Mutants of a minibinder against a CRISPR-associated protein

The target is a CRISPR-associated protein from the Bacteroidota/Chlorobiota group.

Target sequence, possibly a single domain: MLLNLSNHPSSSWPEKQIQEANRLFGDIRDMPFPHIDPEASEEDIQRLSEVYKEDILAMRPQAVHIMGELTFCFQLVFKLRQVGIPCLASTTHRTTEDLPNGTKISKFEFVRFRKYDL

Starting binder sequence: SNFTMRELQEAFAEEMIRAARAEGRNPEAIRELERVLNAGQLSLDRLQAFMHALYGPPDGGEPDEDEQAEIGDNYADILIRALRRLQ

Predicted structure:
């Protein structure tokens, strides 16, 4: 099972991303990403990441996909690595399109999961 | 793997400097990151601020969707490289 800790529930993922996750990990469970108060101290983030580490350990995932606020993600990846739980990021290709009105938009296409460690 | 949060932060800062130099990123931001690293004054808040300074908008404003994606992609790559060094 892949645990998805991000603001993008797996139901919103591109079909290719869902298929790759199912191929590698069998199924996907979503865990809502916490709201990170912009004024939270590093100690607050450390304590929150400890809570999430313990909750994740109890779920026994094969890996955790982590995308979100940098200071929380850094703390949590550090903690999960210490207990041997693999962490992943997603990689994308970015393309830019010009709309007829001169506005530019970017499209992001899923490429692969990348492990934070071998 | 036996490493501390400080060791990971230092490895992350070193990989950020290496990547930013290779990409020709803002040299003033690179020098400041080096100063903070060498002074033993790293923190996660500062590492986040340096990621935004190097990979975010040049004026320091709020990143748009493209800039946020670039920050995220580079953050993941740099953290992966830092973790590999500590293996």
């Amino acid at each position: 099972m892949l645990l998805n800790l991000s603001n993008h529930p797996s139901s919103s993922w591109p079909e290719k991303q869902i298929q790759e996750a199912n191929r590698l990990f069998g199924d996907i469970r979503d865990m809502p990403f916490p709201h990170i108060d912009p004024e939270a101290s590093e100690e607050d983030i450390q304590r929150l990441s400890e809570v999430y580490k313990e909750d994740i350990l109890a779920m026994r995932p094969q890996a955790v996909h982590i995308m979100g606020e940098l200071t929380f993600c850094f703390q949590l990846v550090f903690k999960l690595r210490q207990v041997g739980i693999p962490c992943l990021a997603s990689t994308t290709h970015r393309t830019t399109e010009d709309l007829p009105n001169g506005t530019k938009i970017s499209k992001f296409e899923f490429v692969r999961f990348r492990k934070y460690d071998l | 793997s036996n490493f501390t949060m400080r060791e990971l932060q230092e490895a992350f800062a070193e990989e950020m400097i290496r990547a930013a130099r290779a990409e020709g990123r803002n040299p003033e931001a690179i020098r400041e990151l080096e100063r903070v690293l060498n002074a033993g004054q790293l923190s996660l808040d500062r590492l986040q601020a340096f990621m935004h300074a190097l990979y975010g908008p040049p004026d320091g404003g709020e990143p748009d969707e493209d800039e946020q994606a670039e920050i995220g992609d580079n953050y993941a790559d740099i953290l992966i490289r830092a973790l590999r060094r500590l293996q």

All structures and outcomes here are computed predictions rather than experimental measurements.

1. Q: In binder helix 4, Tyr75 rests against target Leu70 and Phe74 and hydrogen-bonds to the latter's backbone. Is phenylalanine in place of Tyr75 likely to make the binder stickier?

A: Yes, it is predicted to be stickier, and this mutant becomes the running best. Phe75 loses the hydrogen bond but keeps both neighbors and adds target Cys73, while binder Ile71 meets target Leu70. This greasy patch probably prefers a side chain without a polar hydroxyl.

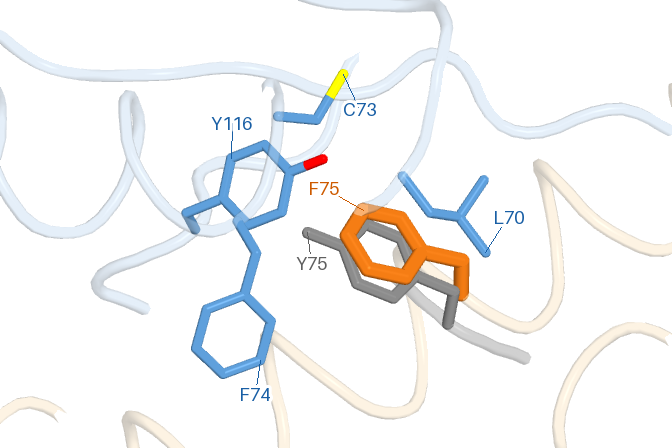
Phenylalanine (orange) in place of Tyr75 (gray), with target Leu70, Cys73, Phe74 and Tyr116 in blue. These views use one predicted model apiece and draw its polar contacts as dashes; the text follows the consensus of the predictions, so the two can differ.

2. Q: Glu70, in binder helix 4, forms a salt bridge with target Arg94. Is the interaction likely to be reinforced by tyrosine in place of Glu70?

A: No, it is predicted to stay much as it is, so Glu70 remains. Tyr70 finds no lasting partner, and binder Ile71 leaves target Leu70. The salt bridge may add little, as is common when water competes for the charges.

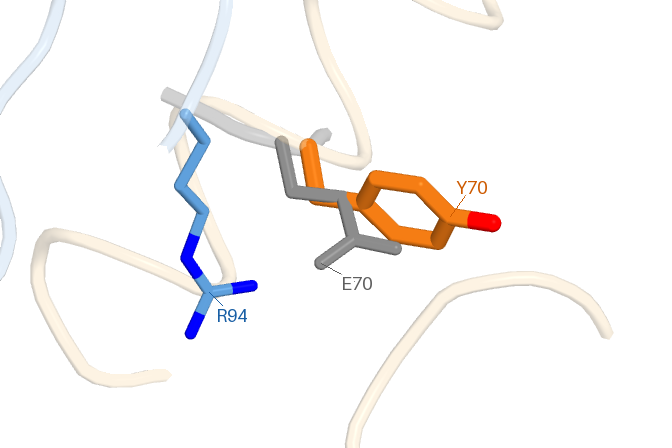
Tyrosine in place of Glu70, with target Arg94.

3. Q: Ser43, in a binder loop, grazes target Glu42. Is predicted binding preserved, improved or reduced with threonine in place of Ser43?

A: Preserved, and Ser43 stays. Threonine makes the same glancing contact, so its extra methyl group seems to find little to do.

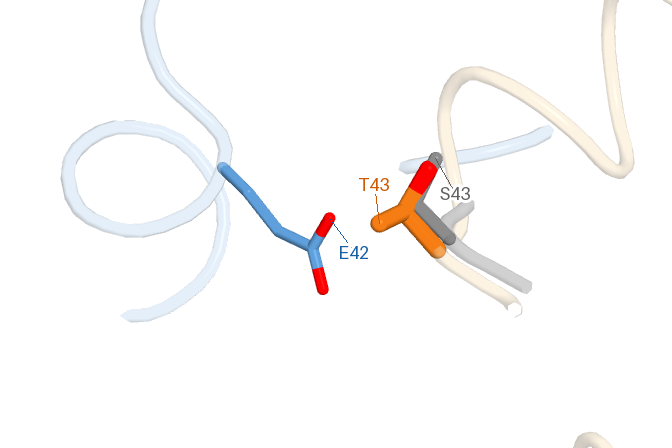
Threonine in place of Ser43, with target Glu42.

4. Q: The binder's last residue, Gln87, hydrogen-bonds to the backbone of target Asp117. How does glycine in place of Gln87 fare against the running best?

A: About equally in the prediction, so Gln87 is kept. Glycine loses the bond and only brushes target Arg81. A hydrogen bond at a presumably mobile chain end may be worth little.

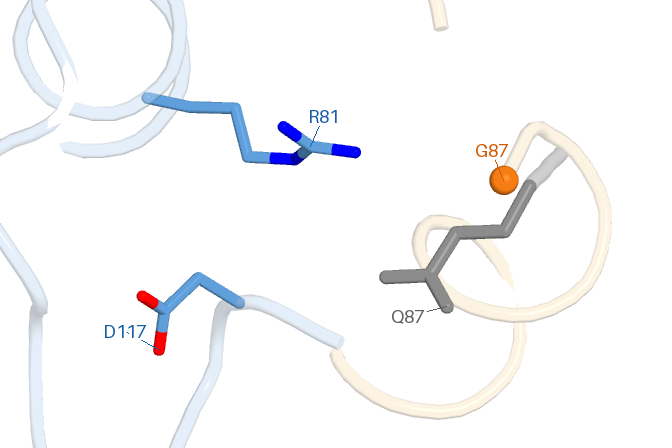
Glycine in place of Gln87, with target Arg81 and Asp117.

5. Q: Gly72, in binder helix 4, has no consistent contact with the target. Is glutamate in place of Gly72 likely to make the binder stickier?

A: Yes, it is expected to be stickier, and Glu72 joins the running best. It only skims target Met67 and Gly68, which hardly explains the gain. Glutamate favors helices more than glycine does, so it may steady helix 4.

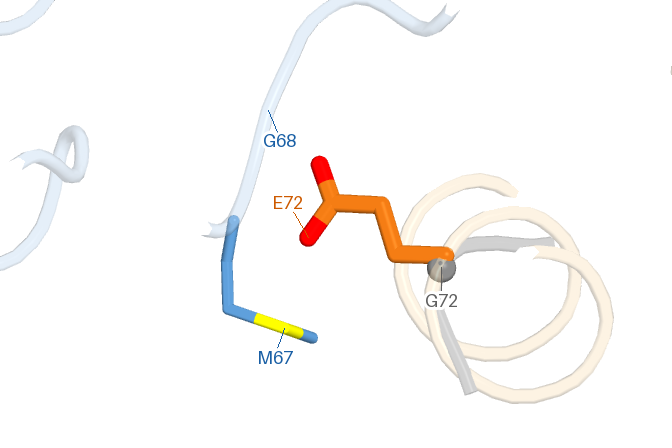
Glutamate in place of Gly72, with target Met67 and Gly68.

6. Q: Phe3, in the binder's opening loop, leans on target Phe78 and Arg81. Is valine in place of Phe3 likely to reinforce the interaction?

A: No, the modelled interaction is about the same, and Phe3 stays. Valine just reaches target Phe78, Arg81 and Gln82, while binder Leu83 settles against that arginine. The ring may be dispensable, or the new contact may offset its loss.

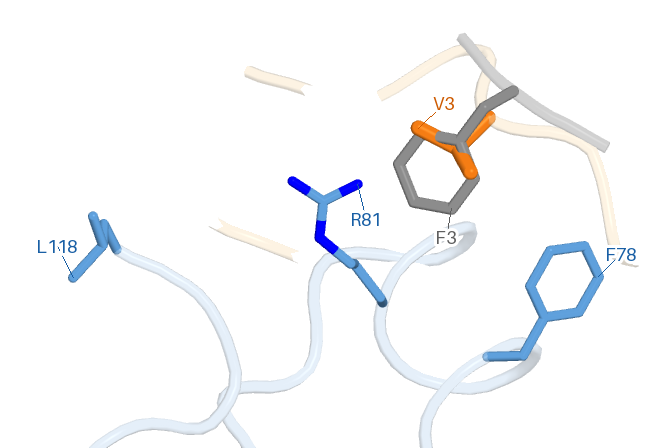
Valine in place of Phe3, with target Phe78, Arg81 and Leu118.

7. Q: Asp45, in binder helix 3, touches target Glu42 and hydrogen-bonds to it through its own backbone, bringing like charges close. Is predicted binding preserved, improved or reduced with lysine in place of Asp45?

A: Preserved, so Asp45 remains. Lysine lies against target Glu42 and bonds to the backbone of target Ala40. However, binder Leu44 stops packing against Glu42, and binder Gln48 loses its bond to the backbone of target Leu70. These losses may cancel any relief of charge repulsion.

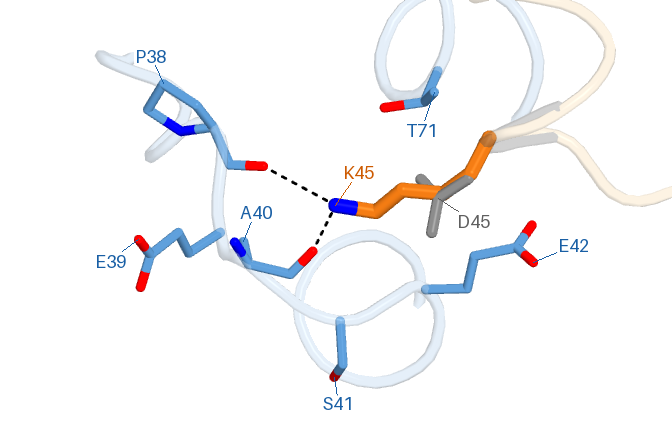
Lysine in place of Asp45, with target residues including Ala40, Glu42 and Thr71.

8. Q: In the running best, the binder's terminal Gln87 now lightly touches target Leu118. How does the mutant with phenylalanine in place of Gln87 fare?

A: It is predicted to fare worse and is set aside. The ring presses against target Arg81 and Asp117. A bulky nonpolar group may screen these charged residues from water without offering a polar partner, a cost glycine would avoid.

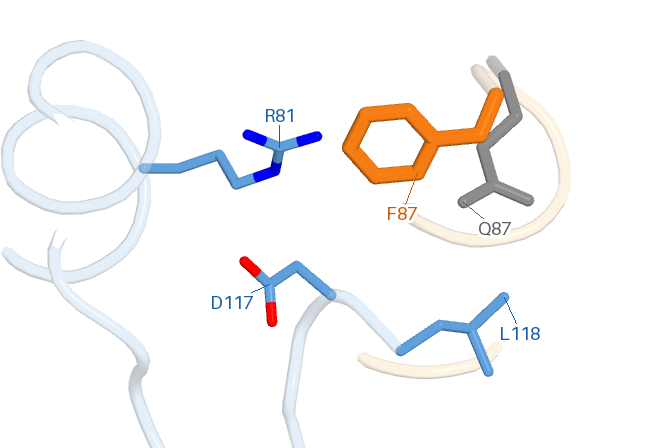
Phenylalanine in place of Gln87, with target Arg81, Asp117 and Leu118.

9. Q: Leu83, late in binder helix 4, sits against target Tyr116. Is methionine in place of Leu83 likely to make the binder stickier?

A: Yes, the prediction is a stickier binder, and Met83 is carried forward. It keeps target Tyr116 and adds Val77 and Asp117, while binder Ala76 meets target Met67. The longer, more flexible side chain probably fits this surface more closely.

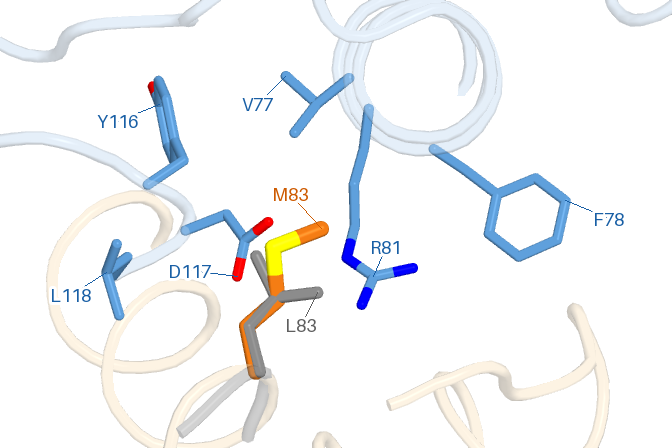
Methionine in place of Leu83, with target residues including Val77, Tyr116 and Asp117.

10. Q: The binder's loop residue Ser43 still makes only faint contact with target Glu42. Is histidine in place of Ser43 likely to reinforce the interaction?

A: No, the computed interaction hardly changes, and Ser43 stays. Histidine rests on target Glu42 and hydrogen-bonds to it, and binder Ile71 contacts target Leu70. The new bond may merely replace one with water.

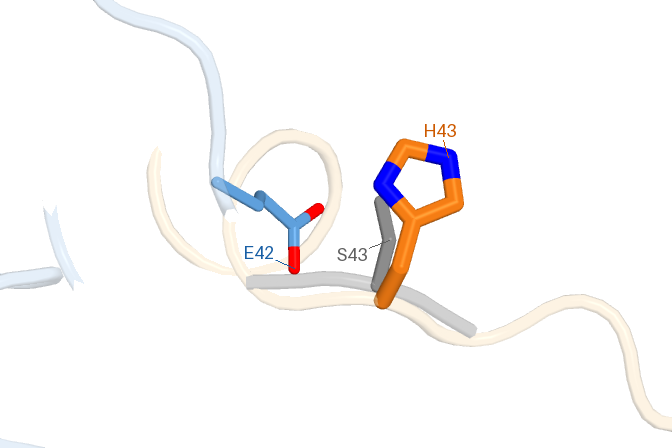
Histidine in place of Ser43, with target Glu42.

11. Q: Arg84, in binder helix 4, brushes target Arg114 and Leu118. Is predicted binding preserved, improved or reduced with methionine in place of Arg84?

A: Preserved, so Arg84 is retained. Met84 nestles against target Leu118, while binder Met83 trades target Val77 for Arg81. Packing seems to shift without a net gain.

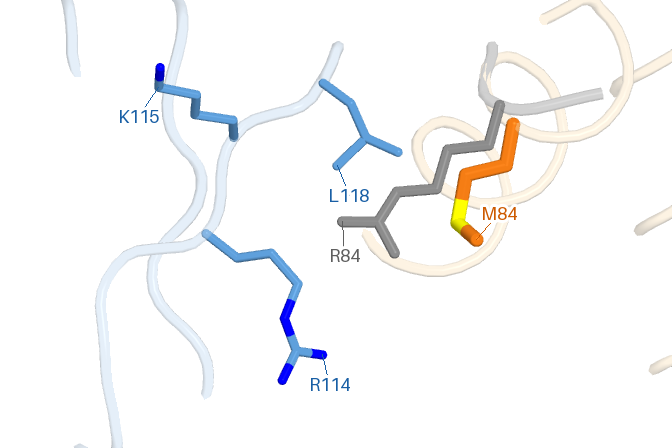
Methionine in place of Arg84, with target Arg114, Lys115 and Leu118.

12. Q: Gln48, in binder helix 3, contacts target Leu70 and Thr71 and hydrogen-bonds to target Glu69 and the Leu70 backbone. How does aspartate in place of Gln48 fare?

A: It is predicted to fare about equally, and Gln48 stays. Aspartate keeps the packing but loses the hydrogen bonds and puts a like charge near target Glu69. The contacts do not explain why this is tolerated.

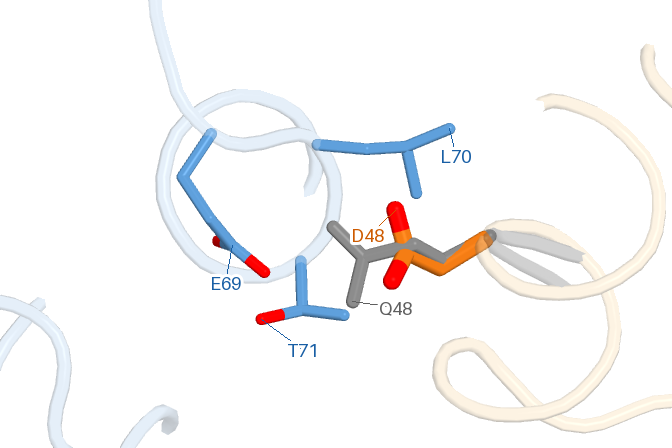
Aspartate in place of Gln48, with target Glu69, Leu70 and Thr71.

13. Q: Phe75, in binder helix 4, lies against target Leu70, Cys73 and Phe74. Is leucine in place of Phe75 likely to make the binder stickier?

A: No, predicted stickiness is about unchanged, and Phe75 remains. Leucine keeps only target Leu70. Binder Gln48 and Met83 gain packing against target Glu69 and Arg81 respectively, while binder Ala76 leaves target Met67. Nonpolar character may matter more here than an aromatic ring.

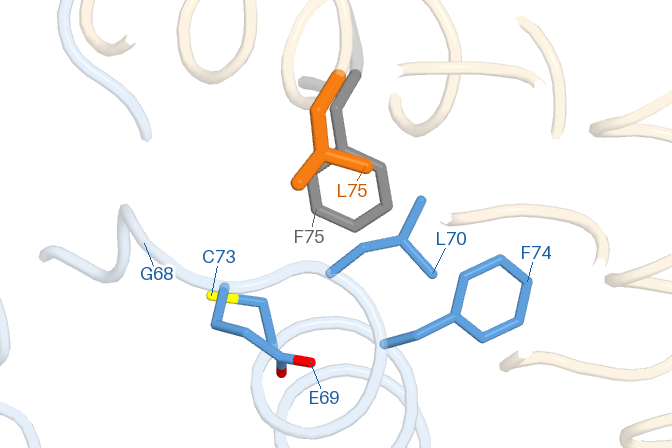
Leucine in place of Phe75, with target residues including Leu70, Cys73 and Phe74.

14. Q: Asp73, in binder helix 4, hydrogen-bonds to target Thr92. Is glutamate in place of Asp73 likely to reinforce the interaction?

A: No, it is expected to stay about level, so Asp73 is kept. Glutamate touches target Thr91 and Thr92, bonds to the latter's side chain and backbone, and forms a salt bridge with target Arg94. Binder Met83 gains target Arg81, and binder Ala76 loses target Met67. The added polar contacts may only repay the cost of shedding water.

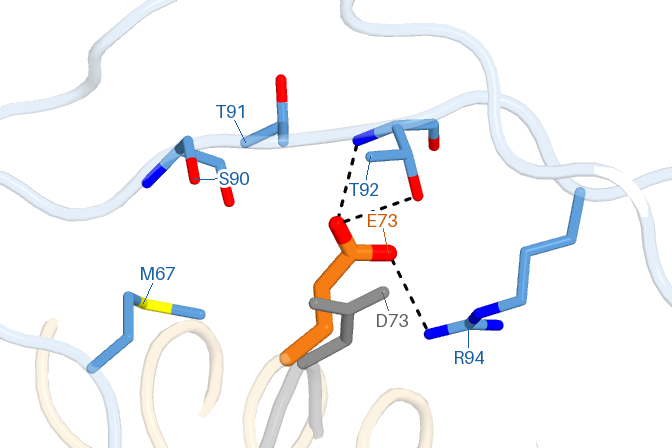
Glutamate in place of Asp73, with target residues including Thr91, Thr92 and Arg94.

15. Q: Asp66, early in binder helix 4, just reaches target Phe108. Is predicted binding preserved, improved or reduced with valine in place of Asp66?

A: Preserved, and Asp66 stays. Valine sits more snugly against target Phe108, but the contact may be too peripheral to help.

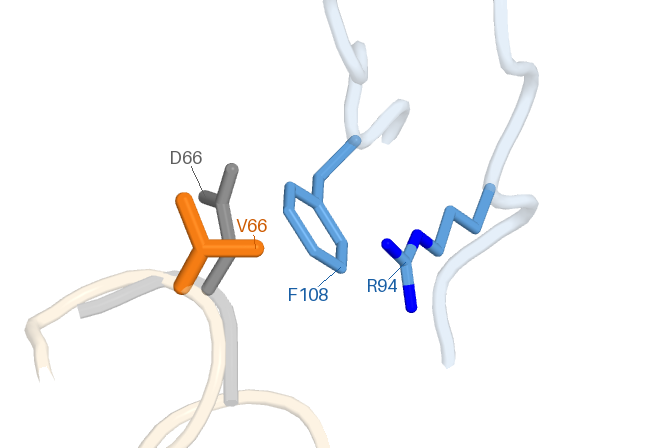
Valine in place of Asp66, with target Arg94 and Phe108.

16. Q: Binder Phe75 still contacts target Leu70, Cys73 and Phe74 from helix 4. How does isoleucine in place of Phe75 fare against the running best?

A: About equally, as modelled, so Phe75 stays. Isoleucine touches only target Leu70. Binder Leu47, Gln48 and Met83 gain packing against target Leu70, Glu69 and Arg81 respectively, while binder Leu8 leaves target Phe78 and binder Ala76 leaves target Met67. As with leucine, a smaller nonpolar group seems to suffice.

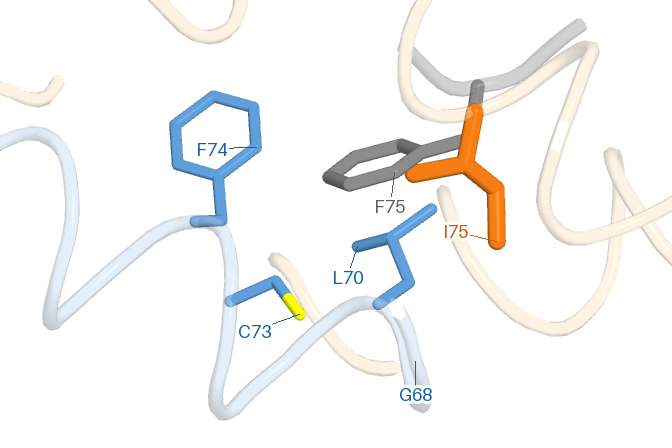
Isoleucine in place of Phe75, with target Gly68, Leu70, Cys73 and Phe74.

The best design overall has glutamate in place of Gly72, phenylalanine in place of Tyr75 and methionine in place of Leu83. It is predicted to fare far better than the start, and its interface is modelled with confidence.

Final binder sequence: SNFTMRELQEAFAEEMIRAARAEGRNPEAIRELERVLNAGQLSLDRLQAFMHALYGPPDGGEPDEDEQAEIEDNFADILIRAMRRLQ

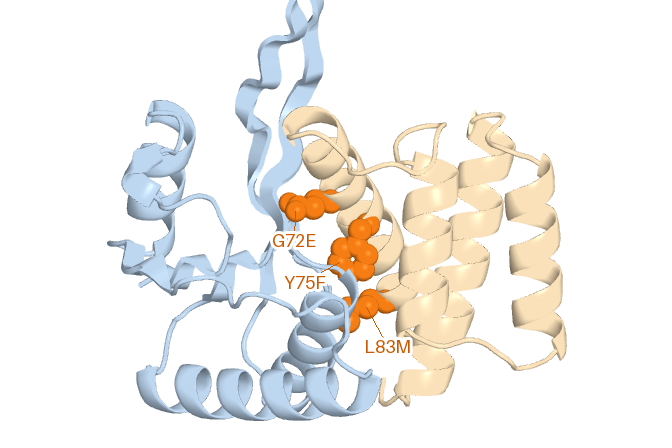
The final complex, with the target pale blue, the binder pale orange and the side chains that differ from the start as orange spheres.

The predictions favor a binder that covers the target's nonpolar Leu70, Phe74, Val77, Phe78 and Tyr116. Binder Met5, Leu8, Phe12, Leu44, Met51, Ala76, Leu79 and Ile80 supply much of this cover, though no mutant tests them. Alongside them, the favored choices are a nonpolar residue at binder position 75 (phenylalanine, leucine or isoleucine), methionine over leucine at 83, and helix-friendly glutamate over glycine at 72.

Binder positions 3, 43, 45, 48, 66, 70, 73 and 84 tolerate the mutations tried, and extra polar contacts among them bring no predicted gain. The predictions favor avoiding tyrosine's hydroxyl at 75, glycine within the helix at 72, and a bulky aromatic ring at 87 beside the target's charged Arg81 and Asp117.